How can an antibody grip a surface where aromatic and aliphatic side chains lie among charged ones, beside a strand with backbone groups open to hydrogen bonding? That is the problem posed by this site on SarT, an HTH-type transcriptional regulator from Staphylococcus aureus.

Target sequence: MNDLKSKSNIKLMKRVLTTYELRKYLKKYFCLTLDNYLVLAYLDVFKNDEGKYFMRDIISYIGIDQSRIVKSVKELSKKGYLNKCRDPHDSRNVIIVVSVKQHNYIKNLLSEININET

Starting antibody Fv: VH: EVQLVESGGGLVQPGRSLRLSCTASGFLFRFHYMSWVRQAPGKGLEWVAEINTKNNNLHTEYAESVKGRFTISRDDSKSIVYLQMNSLRTEDTALYYCTRNQHVFYDGDGLVYSKMDVWGKGTTVTVSS VL: DIQMTQSPSSVSASVGDRVTITCRASQSIGSYLNWYQQKPGKAPKLLIYAASNLQSGVPSRFSGSGSGTDFTLTISSLQPEDFASYFCQQSYSTPYTFGGGTKVEME

In silico complex, binder last:
């Protein structure tokens, strides 16, 4: 069998295993799941002046199961990072609302998560 | 910005007690392990104690030389770490530093590394007859 | 307890010299080793963590190497501000013991 293919599979496996270790790190030191982290990172990266985000856009960008994003948003809402409401123009849409104070806390928290890649 | 300020040091007789305080500012204190490190006059550094976060059950660890006599604690609402020092001995004479432990995830190996990245200026404890 | 043996205990050097300090652990500690610099009357300052990773804001003339039991801090070209004491510390298991220190002083 091709030696290059075996080395590629080992490299991919190690990358996947590293992601499992990252989950443990986020949980242990920051009380966050990986899905929680991804939602918070989205809100920081795509910060807007209104502090309002469509749930569907978050789901589309992150690209994991809708049910996981919905669960993560619920967990983060209970922790006080964000709030939810329905779109007044289309009640099928959920809107994520982040106050200025909540955004500043998210930014500070994300700056404390030190992931060293070099 | 990020600061650690120790207080509560002084001159005391052997067998007496002191309580050191370390006030933290400029970072999210509740997410950091905190430590005390001491340095006797003209000597090297000695790790004394560490306290974990509430998420890790406020677990504590001590150097053998202080175990049973010293107690580390924290108040996250005030961003303060304490060192209660009982039954003081002359060999406890030192400059006591408060330190912040930062835990870094290194994605090259998937391991977590600890470092004492912020230090206070220290508070002096002198135990003498 | 893991004992950390540092050598030399002191070194006399001139500006521009290459300075090497070694640290040996009494058991394997992987890469769980930090290096600190301490100037007289000042608190220690972190230089290197995880054996070889340069702390932000530390000049690139400082480097660390090693794993397991044997570790080295190198200053490639000594500057006047580098005359100080240097300490290694294992971060593998409590108690997180320090080496005895190395004083780098002007010749």
């Amino acid at each position: 069998m091709n030696d290059l293919k075996s080395k590629s599979n080992i490299k991919l496996m190690k990358r996947v295993l590293t992601t499992y270790e990252l989950r443990k790190y986020l949980k242990k030191y920051f009380c966050l799941t990986l899905d929680n982290y991804l939602v918070l990172a989205y809100l920081d990266v795509f910060k807007n002046d209104e502090g309002k985000y469509f749930m569907r856009d978050i789901i589309s960008y992150i690209g994991i199961d809708q049910s996981r994003i919905v669960k993560s948003v619920k967990e983060l809402s209970k922790k006080g990072y964000l709030n939810k409401c329905r779109d007044p123009h289309d009640s099928r849409n959920v809107i994520i609302v982040v106050s200025v104070k909540q955004h500043n806390y998210i930014k500070n928290l994300l700056s404390e998560i030190n992931i060293n890649e070099t | 910005e990020v600061q650690l300020v120790e207080s509560g040091g002084g001159l005391v007789q052997p067998g007496r007690s002191l309580r050191l305080s370390c006030t933290a500012s400029g970072f999210l204190f509740r997410f950091h392990y905190m430590s005390w490190v001491r340095q006797a006059p003209g000597k090297g550094l000695e790790w004394v104690a560490e306290i974990n976060t509430k998420n890790n059950n406020l677990h504590t660890e001590y150097a053998e030389s202080v175990k049973g006599r010293f107690t580390i604690s924290r108040d996250d609402s005030k961003s303060i770490v304490y060192l209660q020092m009982n039954s003081l001995r002359t060999e406890d004479t030192a400059l006591y530093y408060c330190t912040r432990n930062q835990h870094v995830f290194y994605d090259g190996d998937g391991l977590v590394y600890s470092k004492m990245d912020v230090w206070g200026k220290g508070t002096t404890v002198t135990v003498s007859s | 307890d893991i004992q950390m043996t540092q050598s030399p205990s002191s070194v006399s050097a001139s500006v521009g010299d290459r300075v090497t300090i070694t640290c040996r652990a009494s058991q394997s500690i992987g890469s769980y080793l930090n290096w600190y610099q301490q100037k007289p009357g000042k608190a220690p300052k972190l230089l290197i963590y995880a054996a070889s990773n340069l702390q932000s804001g530390v000049p690139s003339r400082f480097s660390g190497s090693g794993s397991g039991t044997d570790f080295t801090l190198t200053i490639s070209s000594l500057q006047p501000e580098d005359f100080a004491s240097y300490f290694c510390q294992q971060s593998y298991s409590t108690p997180y013991t320090f080496g005895g220190g190395t004083k780098v002083e002007m010749e």

Every structure and binding effect described here is computed, not measured. Antibody residues are marked heavy or light, and all others belong to the target. Numbering runs sequentially along each chain, not by an antibody scheme. Each mutant is compared with the parent sequence, meaning the best design so far.

Heavy F31, in CDR-H1, rests against target F30 and L109. Is heavy F31->I expected to increase affinity for the target?

Result: No; a decrease is expected. Isoleucine keeps both partners and adds target E112, but heavy L28 loses its contact and backbone hydrogen bond with E112. A flat ring probably suits this hydrophobic patch better than a branched chain.

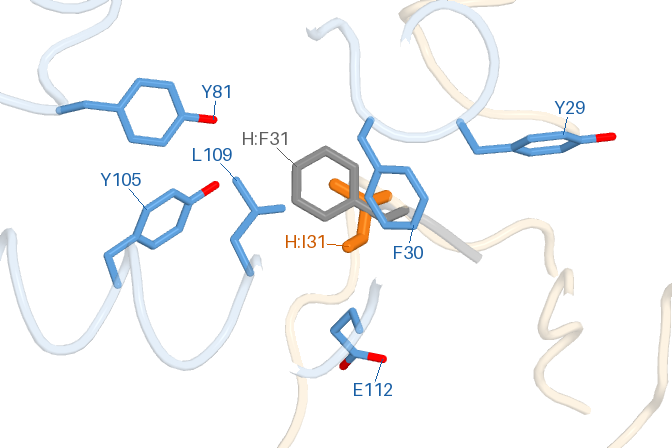
Heavy F31->I, with the old side chain gray, the new one orange, and target Y29, F30, Y81, Y105, L109 and E112 blue. Here and below, any dashes link polar atoms that lie close in one sampled model; the text follows the consensus of the predictions, so the two can differ.

Heavy D107, in CDR-H3, pairs its backbone with target N116 and lies against the similarly charged E117. Should heavy D107->M be avoided?

Result: No, it is predicted to boost binding, and it enters the parent sequence. Methionine keeps the backbone bond and the E117 contact while reaching target T18 and I115. The gain plausibly reflects both relief of charge repulsion and added nonpolar contact.

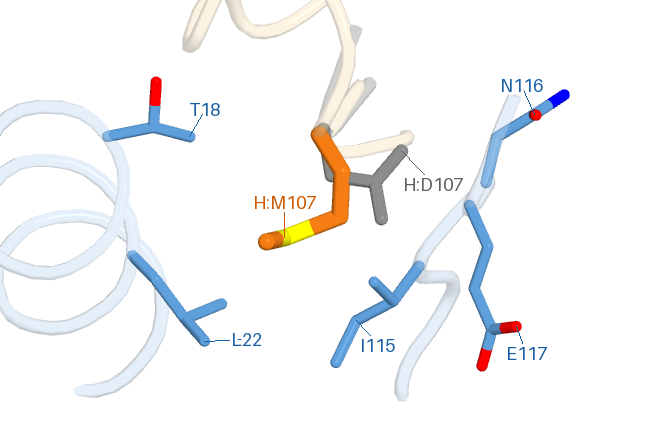
Heavy D107->M with target T18, L22, I115, N116 and E117.

Heavy L28, in CDR-H1, lies along target helix residues Y105, N108, L109 and E112, its backbone hydrogen-bonded to E112. Could heavy L28->F weaken the interaction?

Result: Unlikely; modelled binding stays similar. Phenylalanine meets the same residues and keeps the bond, so its extra bulk seems to add nothing.

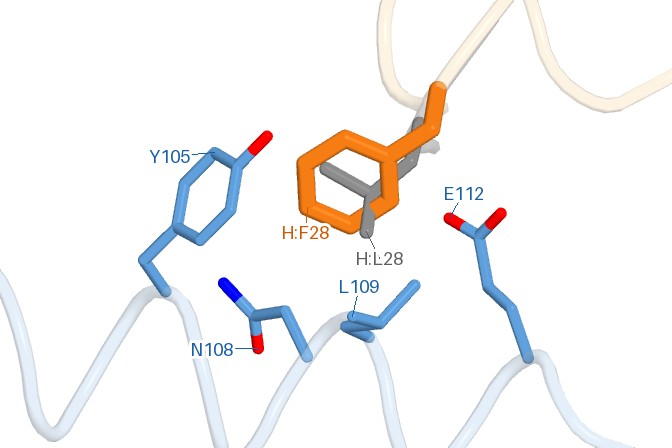
Heavy L28->F with target Y105, N108, L109 and E112.

Heavy F31 contacts target F30 and L109. Is the heavy F31->W mutant worth synthesizing for tighter binding?

Result: Probably not; predicted binding is unchanged. Tryptophan keeps target F30 and trades L109 for contact with C31 and a hydrogen bond to Y105. This fits a preference for an aromatic ring here.

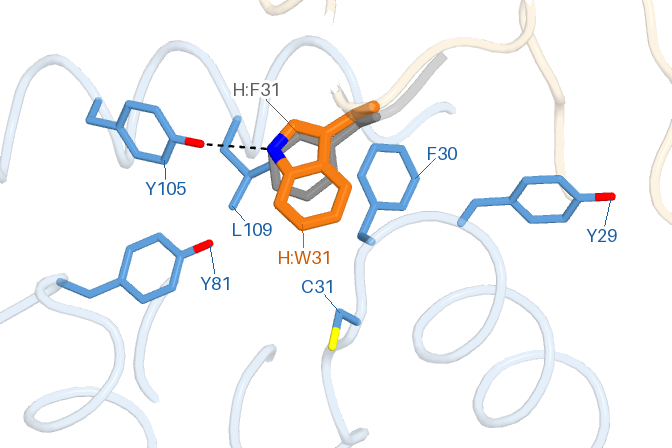
Heavy F31->W with target F30, C31, Y105 and L109.

Heavy L28 offers a nonpolar side chain to target Y105, N108, L109 and E112. Is heavy L28->H expected to raise affinity?

Result: No; no change is expected. Histidine retains those contacts and adds hydrogen bonds to target E112 and the Y105 backbone. The new bonds may only repay the cost of stripping water from polar groups.

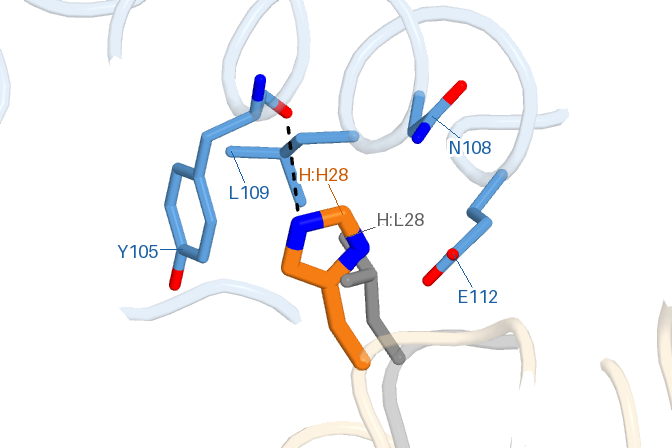
Heavy L28->H beside target Y105, N108, L109 and E112.

Heavy L28 and heavy F31 share target L109, and the latter also touches F30. Should heavy L28->H + heavy F31->V be avoided?

Result: Yes, computed binding drops. Histidine makes its extra hydrogen bonds again, but valine reaches only target F30. Since the histidine swap is neutral alone, losing the aromatic ring is the likely cause.

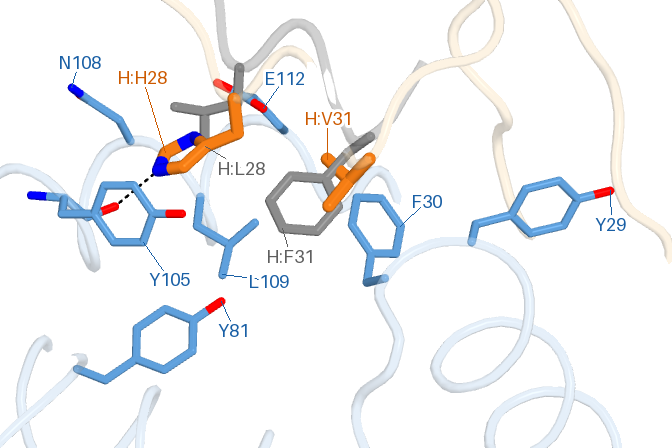
Heavy L28->H + heavy F31->V with target F30, Y105, L109 and E112.

Heavy Y106, in CDR-H3, touches and hydrogen-bonds to target N116, which light N53 in CDR-L2 only grazes. Could heavy Y106->S + light N53->W weaken the interaction?

Result: Unlikely; a slight strengthening is predicted, and both swaps join the parent sequence. Serine makes little contact, while tryptophan settles against target N116. The light chain may be taking over that contact, but neither swap can be credited separately.

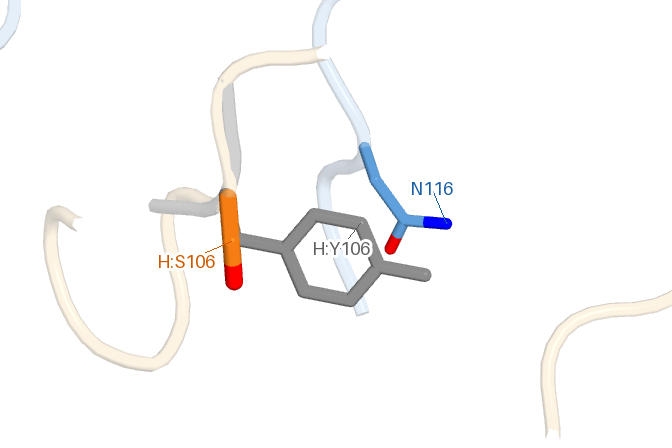
Heavy Y106->S beside target N116.

Heavy L28 spans target Y105, N108, L109 and E112. Is heavy L28->N worth making if the goal is tighter binding?

Result: Probably not; computed binding looks unchanged. Asparagine gives up target N108 and L109 and gains a hydrogen bond to E112, while heavy H32 loses its own. The position appears tolerant, perhaps because its backbone bond survives each swap.

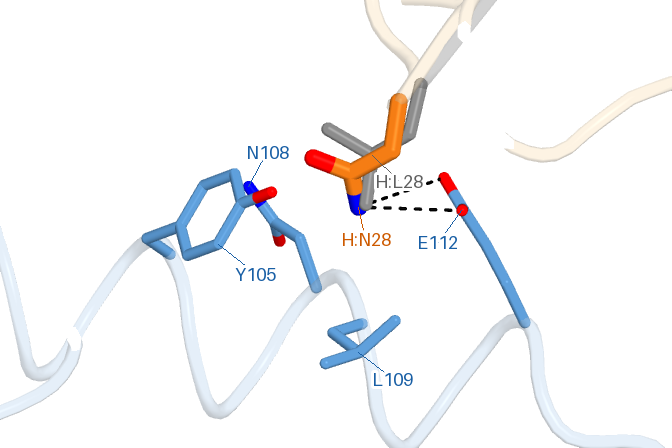
Heavy L28->N with target Y105, N108, L109 and E112.

Heavy Q102, in CDR-H3, leans on target N114. Is heavy Q102->T expected to increase affinity?

Result: Yes, a slight increase is expected, and the swap is carried forward. Threonine scarcely reaches target N114, so the contacts do not explain the gain.

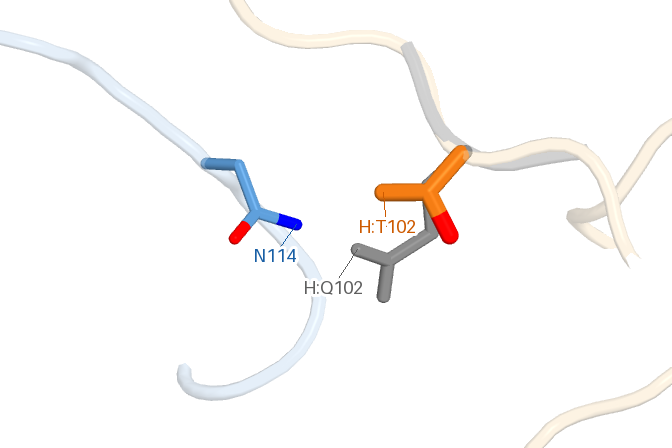
Heavy Q102->T beside target N114.

Heavy Y33, in CDR-H1, sits against target Y29. Should heavy Y33->D be avoided?

Result: Not necessarily; it is predicted to be neutral. Aspartate finds no lasting partner, and heavy N56 loses a hydrogen bond to the target K28 backbone. These contacts apparently contribute little.

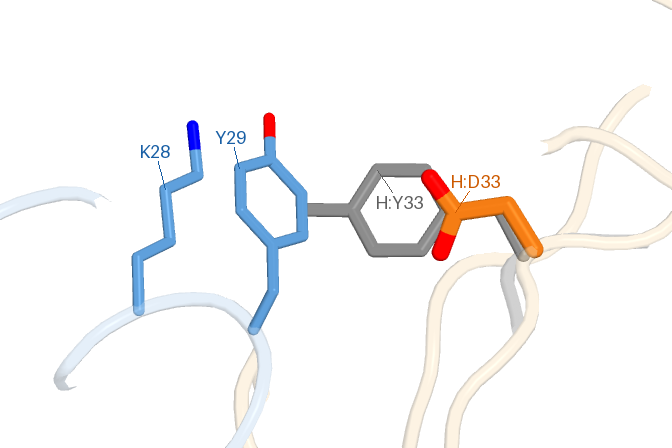
Heavy Y33->D with target K28 and Y29.

Heavy F105, in CDR-H3, nestles among target T18, E21, L22, Y25 and I115, pairing its backbone with N114 and N116. Could heavy F105->S weaken the interaction?

Result: Yes, a large loss is predicted. The backbone bonds persist, but of those five side-chain partners serine keeps only target Y25. Removing the ring probably leaves a hollow between helix and strand that new contacts elsewhere cannot offset.

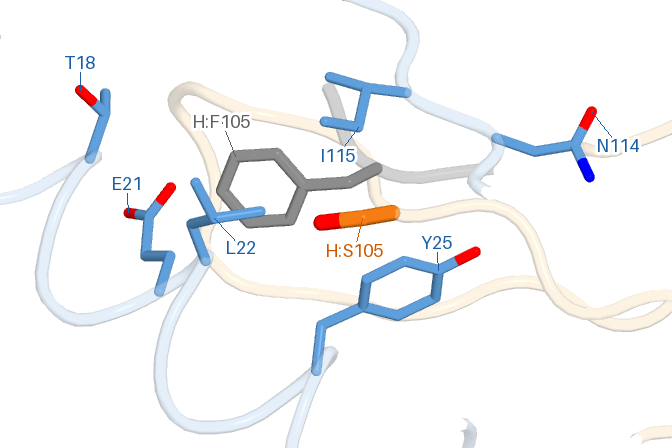
Heavy F105->S with target T18, E21, L22, Y25, N114 and I115.

Heavy N55, in CDR-H2, touches target C31 and hydrogen-bonds to the backbone of K27 and K28. Is heavy N55->F worth synthesizing for tighter binding?

Result: Probably not; modelled binding holds steady. Phenylalanine keeps the target C31 contact and forfeits both bonds, which may be worth little more than bonds to water.

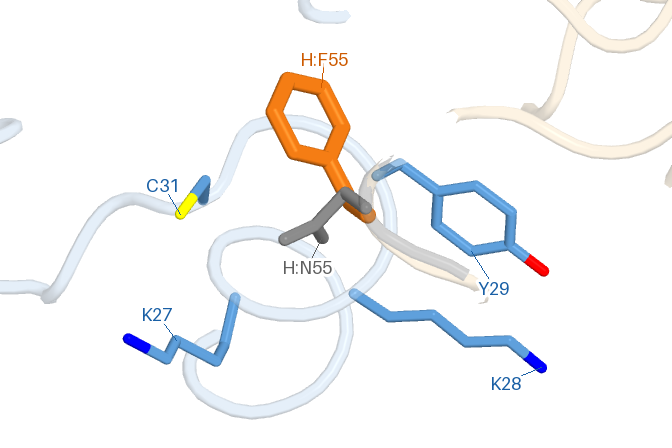
Heavy N55->F with target K27, K28, Y29 and C31.

Heavy R30, in CDR-H1, hydrogen-bonds to target Y105. Is heavy R30->Y expected to improve affinity?

Result: No; it is expected to stay about level. Tyrosine makes no stable contact, while heavy G108 gains a backbone bond with target T118. The arginine bond may be minor, or its loss compensated.

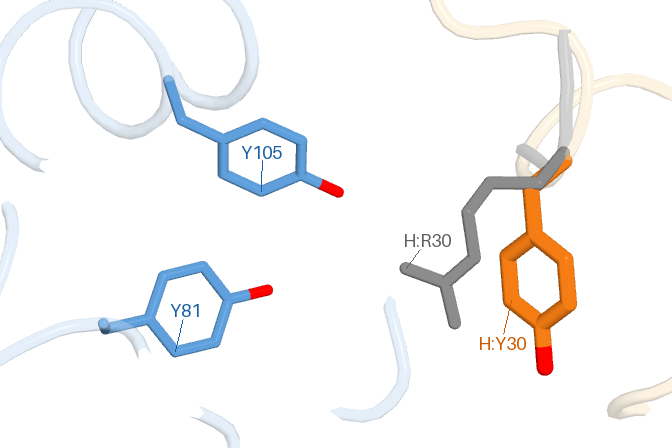
Heavy R30->Y with target Y81 and Y105.

In CDR-H3, heavy M107 contacts target T18, I115 and E117, and heavy G110 just brushes T18 and E21. Should heavy M107->L + heavy G110->A be avoided?

Result: Not necessarily; the computed effect is neutral. Leucine loses target T18, alanine fits against T18 and E21, and heavy R30 loses its bond to Y105. There seems to be room for the added methyl group, but no evident reward.

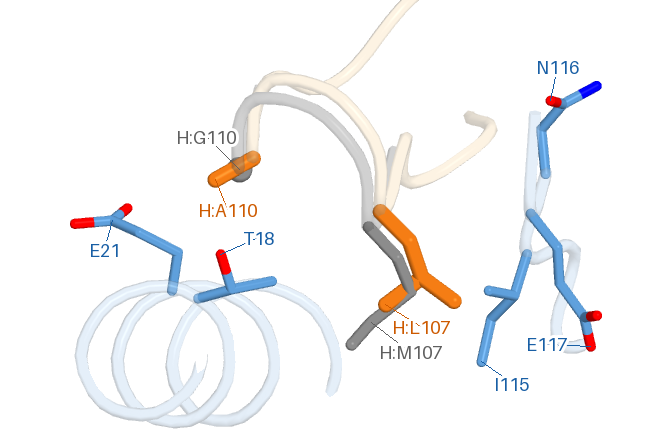
Heavy M107->L + heavy G110->A with target T18, E21, I115, N116 and E117.

Heavy M107 bridges target T18 and the strand bearing I115 and E117. Could heavy M107->L alone weaken the interaction?

Result: Unlikely; predicted binding stays similar. Leucine lets go of target T18 but retains the strand contacts and the N116 backbone bond. An uncharged, hydrophobic side chain against the strand appears sufficient.

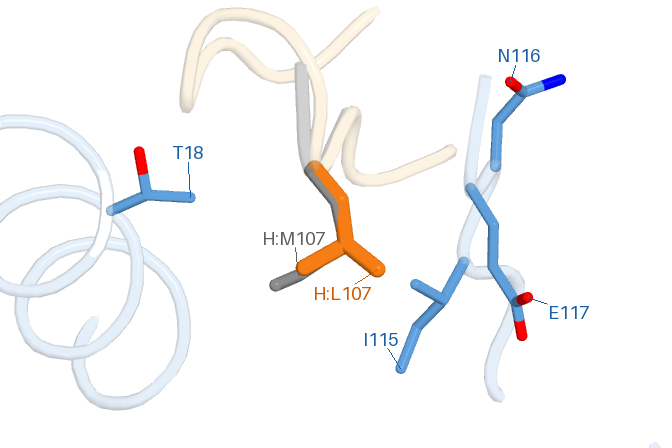
Heavy M107->L with target T18, I115, N116 and E117.

Heavy N55 bonds to the backbone of target K27 and K28, and heavy V104, in CDR-H3, touches N114. Is heavy N55->P + heavy V104->T worth making for tighter binding?

Result: No, it is predicted to bind worse. Proline keeps contact with target C31 but loses both bonds, and threonine still meets N114. Phenylalanine sheds the same bonds harmlessly, so proline's rigid backbone or threonine's polarity may be responsible; neither is tested alone.

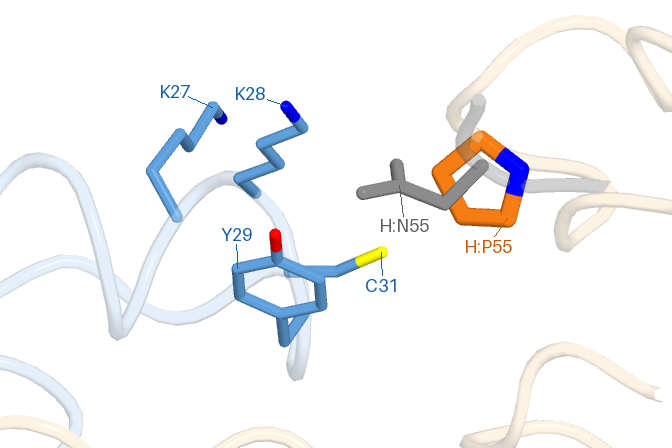
Heavy N55->P with target K27, K28, Y29 and C31.

Heavy M107 touches target T18, I115 and E117, while light W53 rests on N116. Is heavy M107->L + light W53->T expected to increase affinity?

Result: No; little change is expected. Leucine again loses target T18, threonine hardly meets N116, and heavy S106 gains a hydrogen bond to the T118 backbone. With leucine neutral alone, the tryptophan seems dispensable.

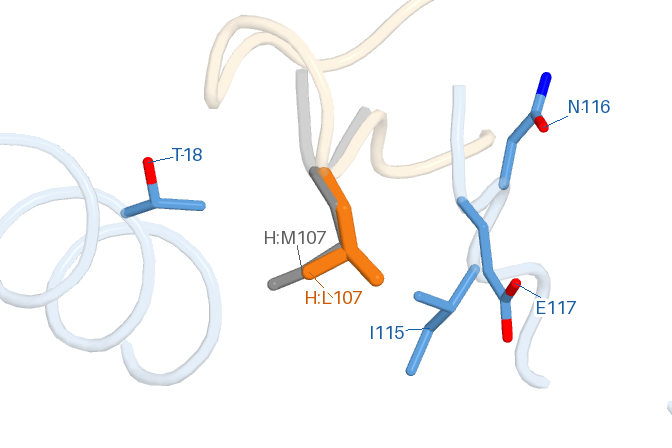
Heavy M107->L beside target T18, I115, N116 and E117.

Heavy F105 sits among target T18, E21, L22, Y25 and I115, while heavy S106 only skims T18 and N116. Should heavy F105->Y + heavy S106->W be avoided?

Result: Yes, predicted binding falls. Tyrosine hydrogen-bonds to the backbone of target T18 and L22 but loses I115, while tryptophan contacts N116 and T118 and bonds to the latter's backbone. Burying a hydroxyl or adding neighbouring bulk may cost more than these bonds return, though the two effects cannot be separated.

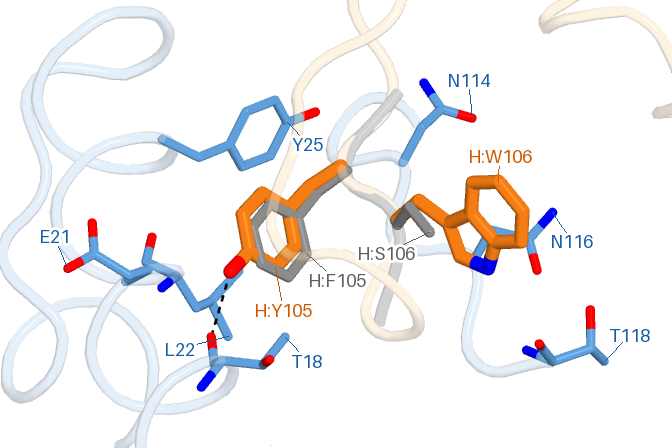
Heavy F105->Y + heavy S106->W with target T18, L22, Y25, N116 and T118.

The best design overall carries heavy Q102->T + heavy Y106->S + heavy D107->M + light N53->W, and is predicted to bind far better than the start.

Final sequence: VH: EVQLVESGGGLVQPGRSLRLSCTASGFLFRFHYMSWVRQAPGKGLEWVAEINTKNNNLHTEYAESVKGRFTISRDDSKSIVYLQMNSLRTEDTALYYCTRNTHVFSMGDGLVYSKMDVWGKGTTVTVSS VL: DIQMTQSPSSVSASVGDRVTITCRASQSIGSYLNWYQQKPGKAPKLLIYAASWLQSGVPSRFSGSGSGTDFTLTISSLQPEDFASYFCQQSYSTPYTFGGGTKVEME

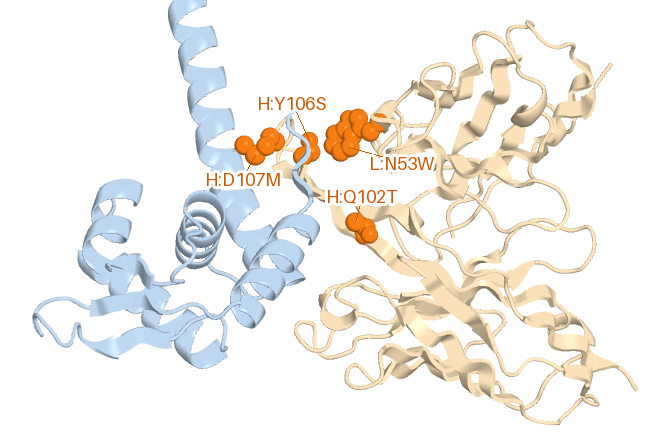
The whole final complex, with the target pale blue, the binder pale orange, and side chains that differ from the start as orange spheres.

The predictions favor a binder whose CDR-H3 pairs its backbone with target N114 and N116 and places phenylalanine at heavy 105, between that strand and the helix carrying L22 and Y25. At heavy 107 they favor methionine or leucine against target I115 and E117, and at heavy 31 an aromatic ring against target F30. Smaller predicted gains come from threonine at heavy 102 and from serine at heavy 106 together with tryptophan at light 53, although that tryptophan appears replaceable. Heavy 28 accepts polar and nonpolar side chains alike, and heavy 30, 33 and 55 each tolerate the single swap tried.

They disfavor a small residue at heavy 105 most of all, along with an acid at heavy 107 and branched aliphatic side chains at heavy 31. The combinations heavy N55->P + heavy V104->T and heavy F105->Y + heavy S106->W also lower modelled binding. On this surface, well-fitted hydrophobic side chains appear to count for more than extra side-chain hydrogen bonds.